Q: The target is a DUF4326 domain-containing protein from Halobacteriales: MTEKQTTLTGEIQTRLVNQRNTDAYDVDIGRADGGTSHMMNTEIGEPGWLGNPYPVSDYSREESIANYREDFLARVDQDEAFREAVEDLRGRTLACWCKPKPCHGDVILEYLRE

The starting design is a 94-residue minibinder: SVLENFGYINENFDKIKEYLAQGKSPQAVNKKFDAIQQLLEDMAEDIREDPKNRKANLAILLAIKARLDLFAGVKSPSREGVLKLLNRMIGELQ

How does it sit?

A: Mostly along its second helix, against the target's loops. Binder K31 pairs with target D28, while binder A35, Q38 and L39 rest on target W97. Binder E41, D42, E45 and D46 form salt bridges among target R31, R61 and K101. Helix 1 reaches target R20, and helix 4 meets target G34 and D58. All structures and outcomes here are computed, with no experiment to confirm them.

Q: Can I order Q38->D with E45->Q without worrying about losing predicted binding?

A: No, predicted binding drops sharply. These helix 2 replacements remove the glutamine lying on target W97 and the charge pairing with target R61 and K101. The variant cannot be placed reliably, so new contacts are unknown, and the starting design remains the incumbent.

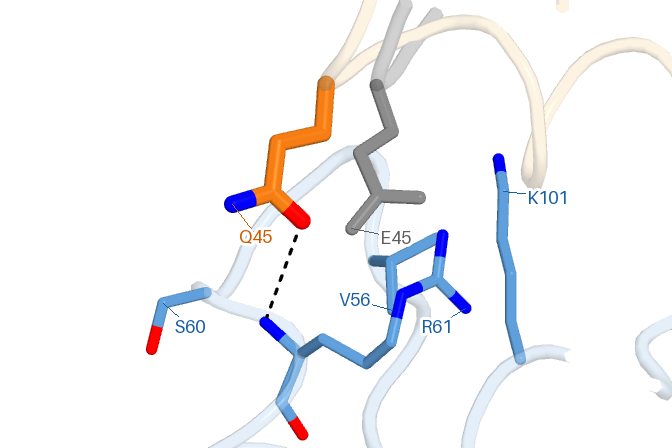
E45->Q near target V56, R61 and K101, with the old side chain gray, the new one orange and target residues blue. In every panel, a dashed line is a polar contact in that particular model; the discussion ignores those that don't recur across predictions.

Q: Is Q37->N with R48->F predicted to bind better or worse than the incumbent?

A: About the same, by prediction, so neither is kept. The shorter amide at 37 still lies against target G34. Phenylalanine gives up the arginine's hydrogen bond to the target's V56 backbone, suggesting that bond is dispensable here.

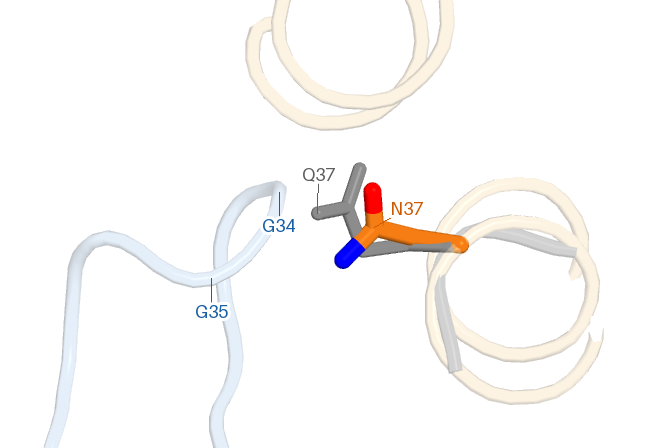
Q37->N beside target G34 and G35.

Q: Is a variant with E41->A, D46->E and S78->K likely to gain or lose affinity?

A: Likely to lose a great deal. Alanine cannot keep the salt bridge to target R31. The other replacements alter a partner of target K101 and a helix 4 serine bonded to the target's G34 backbone. No dependable pose emerges to show which matters most.

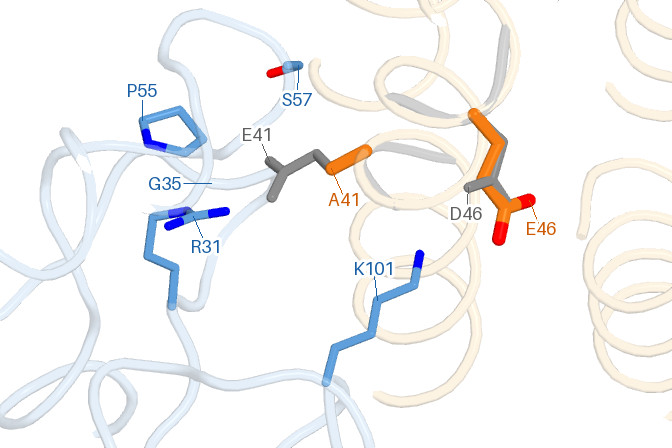
E41->A and D46->E, laid onto the earlier design's pose, near target R31, S57 and K101.

Q: Would N12->D with Q38->Y be expected to raise or lower binding?

A: Raise it, most likely, and this becomes the incumbent. Position 12, on helix 1, goes from no lasting contact to a salt bridge with target R20. The tyrosine keeps the contact with target W97, and also lies against target R31 and hydrogen-bonds to its backbone. A broad ring with a polar tip plausibly suits that spot, though either replacement could supply the gain.

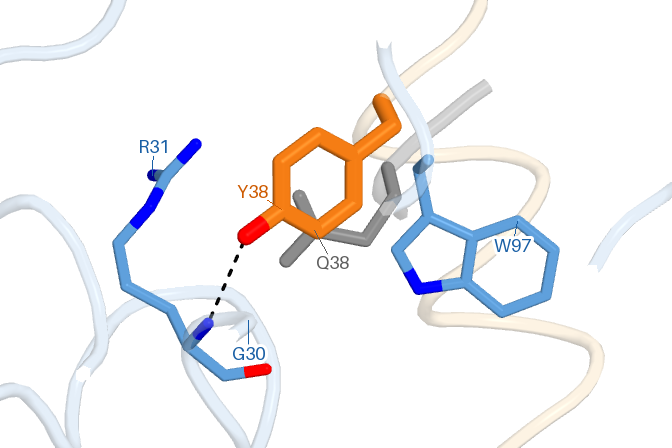
Q38->Y among target G30, R31 and W97.

Q: How would you tag A35->I with L39->W: better, worse or tie?

A: Much worse, as modelled. Isoleucine touches target W97 as alanine does, and tryptophan lies against target R20 and W97, where leucine only grazes R20. However, binder K31 loses its hydrogen bond to target Y25. The added bulk may shift helix 2.

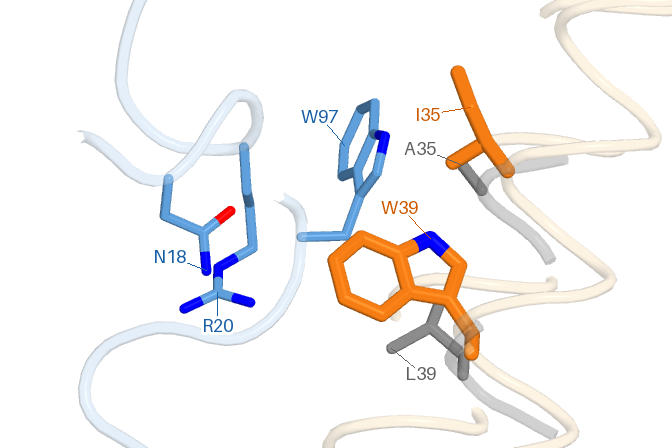
L39->W and A35->I near target R20 and W97.

Q: Would you expect D12->N with K31->N to help the binder engage?

A: No, it should hinder engagement badly. Position 12 loses its salt bridge to target R20. The lysine at 31 pairs with target D28, hydrogen-bonds to target Q19 and Y25, and rests on target W97. Asparagine keeps none of this, presumably lacking both reach and charge.

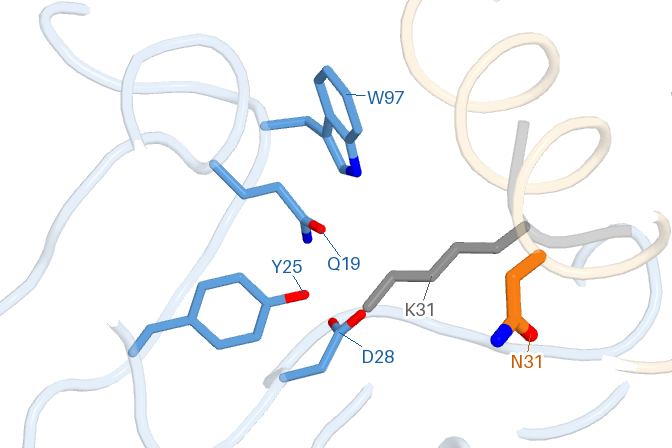
K31->N near target Q19, Y25, D28 and W97.

Q: Is it safe to order E41->V, E45->T and S78->T together?

A: No, binding likely falls steeply. Valine lies along target P55, V56 and S57, and T45 hydrogen-bonds to the target's V56 backbone, but the salt bridges to target R31 and R61 disappear. T78 touches target G34 without the serine's hydrogen bond. The new contacts seem a poor exchange for charge pairing.

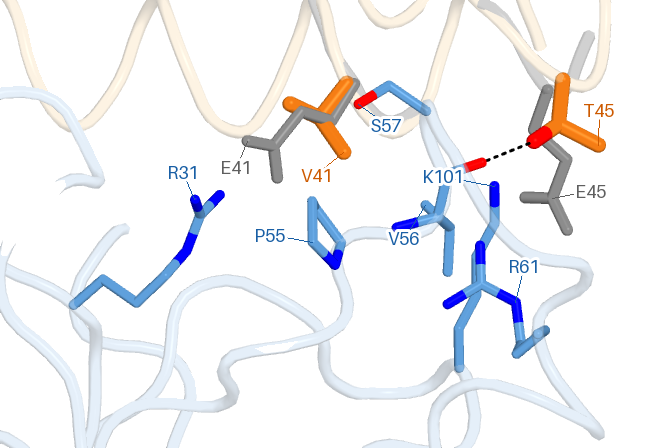
E41->V and E45->T near target R31, V56 and R61.

Q: I'm considering N30->S with R48->K. Better or worse than the incumbent?

A: Neither; predicted binding is about level, and the incumbent stays. Serine drops the hydrogen bond to target D33, while lysine holds the target's backbone at S57 but releases V56. Both ends of this stretch of helix 2 appear tolerant.

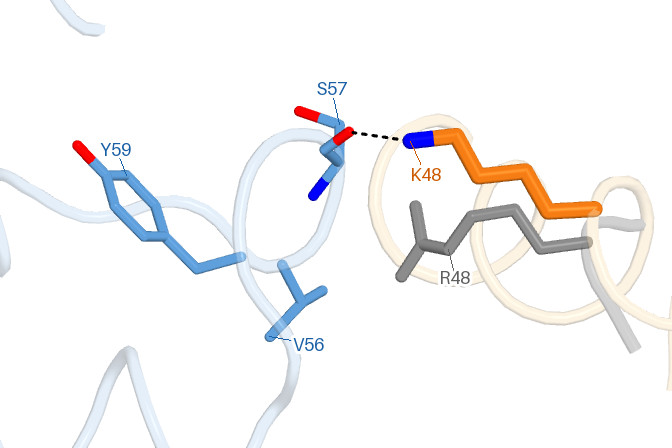
R48->K near target V56, S57 and Y59.

Q: Assess D12->E, E41->N and G81->S for predicted affinity.

A: A large loss is likely. Despite keeping its charge, E12 no longer pairs with target R20. N41 trades the salt bridge with target R31 for hydrogen bonds to target S57. On helix 4, S81 gains a bond to the target's G34 backbone. Binder K31 also parts from target D28, so lost charge pairs may outweigh the new bonds.

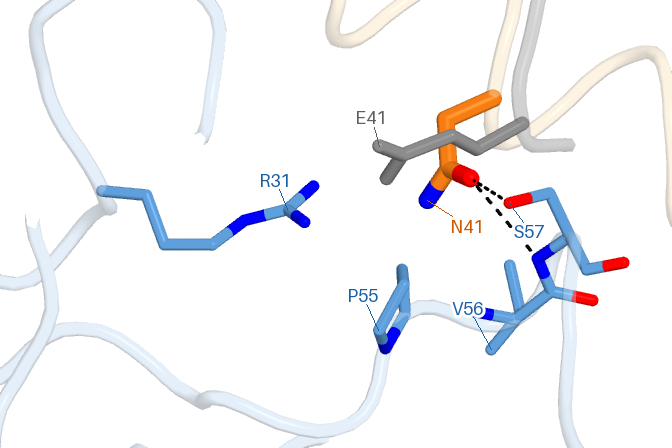
E41->N near target R31 and S57.

Q: Relative to the incumbent, where would K31->R, E41->W and S78->H take predicted binding?

A: Far lower, most likely. The new arginine pairs with target D23, abandoning target Q19, Y25 and D28. Tryptophan lies against target R31 but cannot form the salt bridge. Histidine keeps the bond to the target's G34 backbone. Binder K32 and D34 end up near like charges, target R20 and D28 respectively, which may add to the cost.

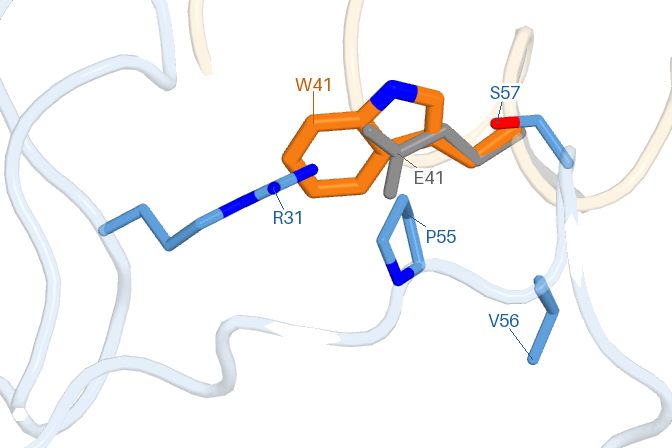
E41->W near target R31, P55 and S57.

Q: Better, worse or tie for Y38->S, R48->V and G81->Y?

A: Far worse in the prediction. Serine still touches target W97 but lets go of target R31. Valine loses the backbone bonds to target V56 and S57, and Y81 settles against target G34. Since position 48 tolerates other changes, the missing ring at 38 is a reasonable suspect.

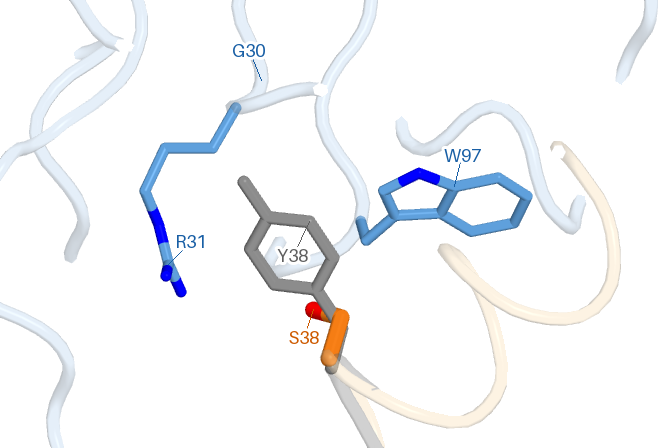
Y38->S near target G30, R31 and W97.

Q: Should L39->E with D50->N help engagement?

A: Yes, it should help, and both enter the incumbent. Where leucine only brushes target R20, glutamate forms a salt bridge, a natural match for arginine. Position 50, in a binder loop, has no lasting target contact either way. That points toward E39, though the pair is never separated.

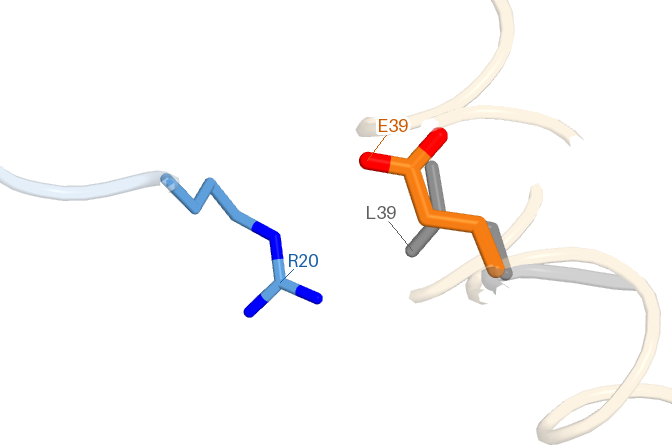
L39->E beside target R20.

Q: Can I order Q37->R with Y38->R and expect to keep binding?

A: No, a severe drop is predicted. R37 hydrogen-bonds to the target's R31 backbone but brings positive charge close to that arginine. R38 retains only target W97, losing the tyrosine's hold on target R31. Repulsion and the missing ring could both contribute.

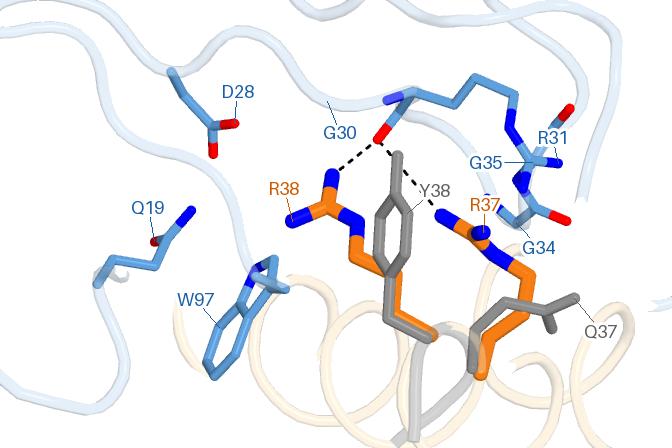
Y38->R and Q37->R near target R31, G34 and W97.

Q: Is a variant with Y8->R, E45->H and P77->A predicted to bind better or worse?

A: Worse; modelled binding drops. On helix 1, R8 still touches target R20, but now like charges meet. Histidine stays on target V56 without the salt bridges to target R61 and K101. On helix 4, alanine rests on target D33 as proline does, so the charge changes look more responsible.

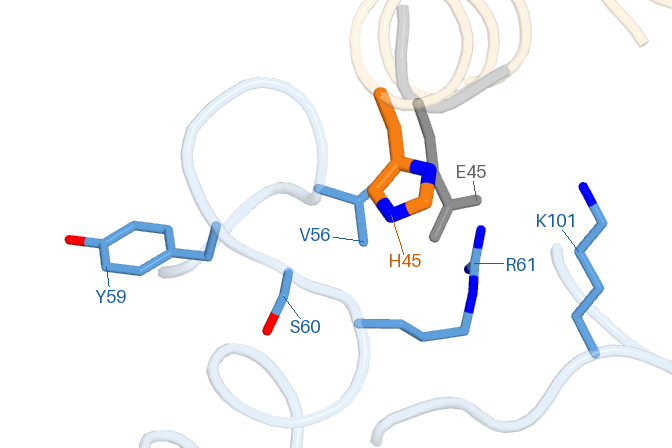
E45->H near target V56, R61 and K101.

Q: Are P77->A, S78->G and R88->K together likely to gain or lose affinity?

A: Likely to gain, making this the incumbent. All sit on helix 4. Alanine keeps the contact with target D33, and lysine keeps the salt bridge to target D58. Glycine gives up the serine's bond to the target's G34 backbone, while binder Q37 gains one there. Smaller residues may let this loop settle, but the contacts do not clearly explain the gain.

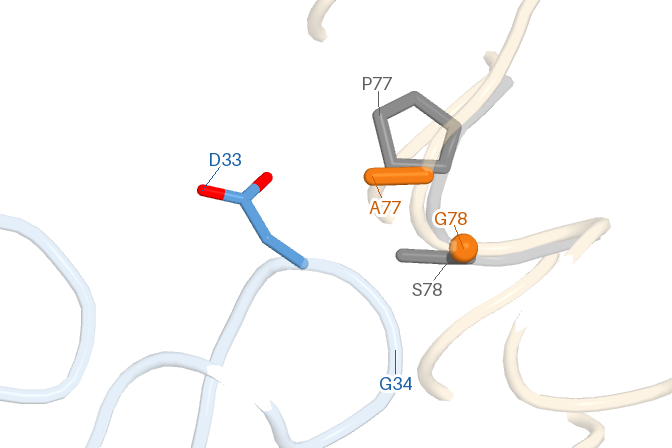
P77->A and S78->G beside target D33 and G34.

Q: Would Q37->E, Y38->V and E45->Q be expected to raise or lower binding?

A: They are predicted to lower it greatly. E37 gains a salt bridge to target R31, but valine loses the tyrosine's contacts with that residue, keeping only target W97. Q45 hydrogen-bonds to target R61 in place of salt bridges to target R61 and K101. The new charge pair apparently cannot compensate.

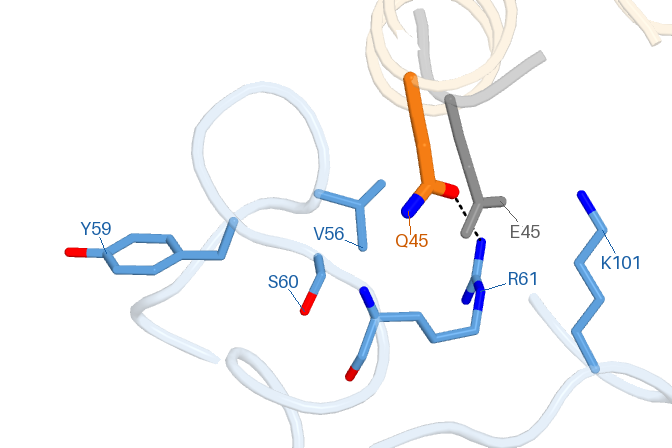
E45->Q near target V56, R61 and K101.

Q: What tag does D42->L with R48->I get?

A: Worse, by a wide predicted margin. Leucine gives up the salt bridge to target R61 and only skims its surroundings. Isoleucine loses the backbone bonds to target V56 and Y59. Nonpolar side chains seem to find little to grip at this end of helix 2.

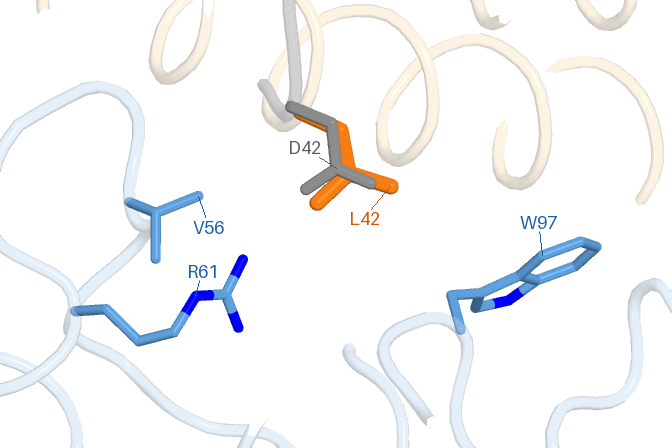
D42->L near target V56, R61 and W97.

Q: Would you expect E41->L with G78->R to help?

A: No, it should hinder engagement greatly. Leucine keeps target S57 but loses target P55 and the salt bridge to target R31. Arginine, like glycine, hardly reaches target D33 and G34. Binder K31 also loses its pairing with target D28. The result fits a need for acid at 41, without isolating it.

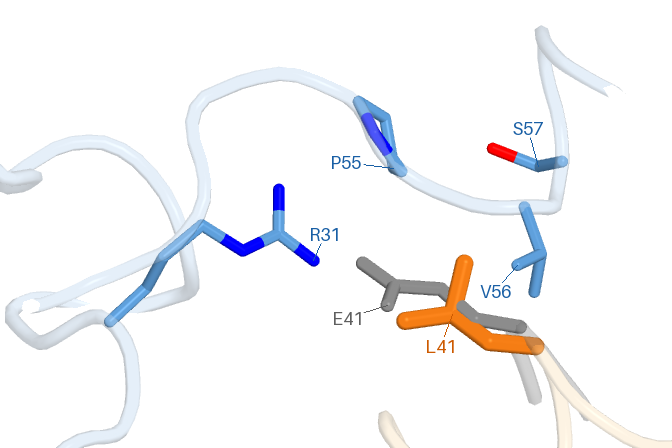
E41->L near target R31, P55 and S57.

Q: Can I order Y8->D, Y38->I and K88->S without risking predicted binding?

A: No, expected binding falls a long way. D8 gains a salt bridge to target R20, but serine loses the one to target D58. Isoleucine touches target W97 without the tyrosine's contacts to target R31, which W97 alone seemingly cannot make up for.

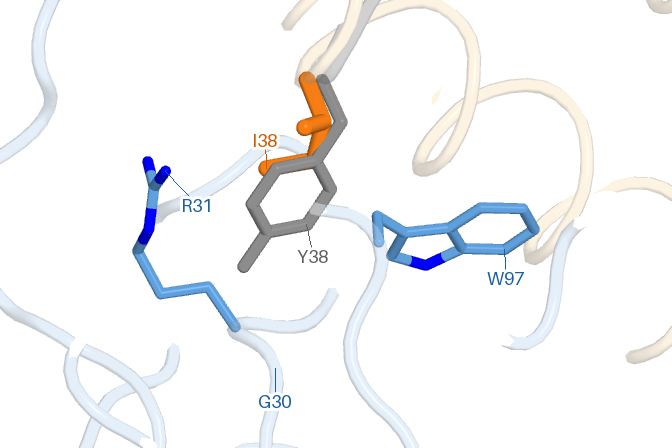
Y38->I near target G30, R31 and W97.

Q: Which design is best overall?

A: The one carrying N12->D, Q38->Y, L39->E, D50->N, P77->A, S78->G and R88->K. It is predicted to bind far better than the start, with a confidently modelled interface.

Its sequence is: SVLENFGYINEDFDKIKEYLAQGKSPQAVNKKFDAIQYELEDMAEDIRENPKNRKANLAILLAIKARLDLFAGVKSAGREGVLKLLNKMIGELQ

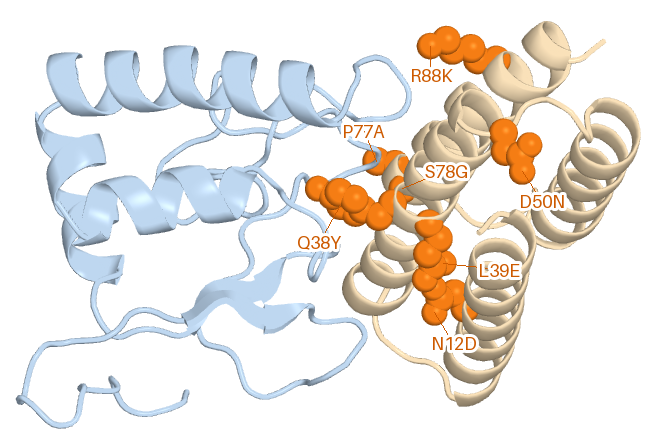
The final complex, with the target pale blue, the binder pale orange and side chains that differ from the start as orange spheres.

Q: What does this target want from a binder?

A: The predictions favor a helix presenting acids to the target's basic residues: binder E39 to R20, E41 to R31, D42 to R61, and E45 to R61 and K101. They favor tyrosine at binder 38, spanning target R31 and W97, and lysine at binder 31, reaching target Y25 and D28. Helix 4 does well with small residues at 77 and 78 and a positive charge at 88 facing target D58. Binder 30 and 48 tolerate some change, and binder D12 makes no lasting contact in the final model.

The predictions disfavor neutralizing the acids at 41, 42 or 45, replacing the ring at 38, adding bulk at 35 and 39 together, and placing arginine beside target R20 or R31. Every variant combines replacements, so these preferences are inferred from recurring patterns and modelled contacts.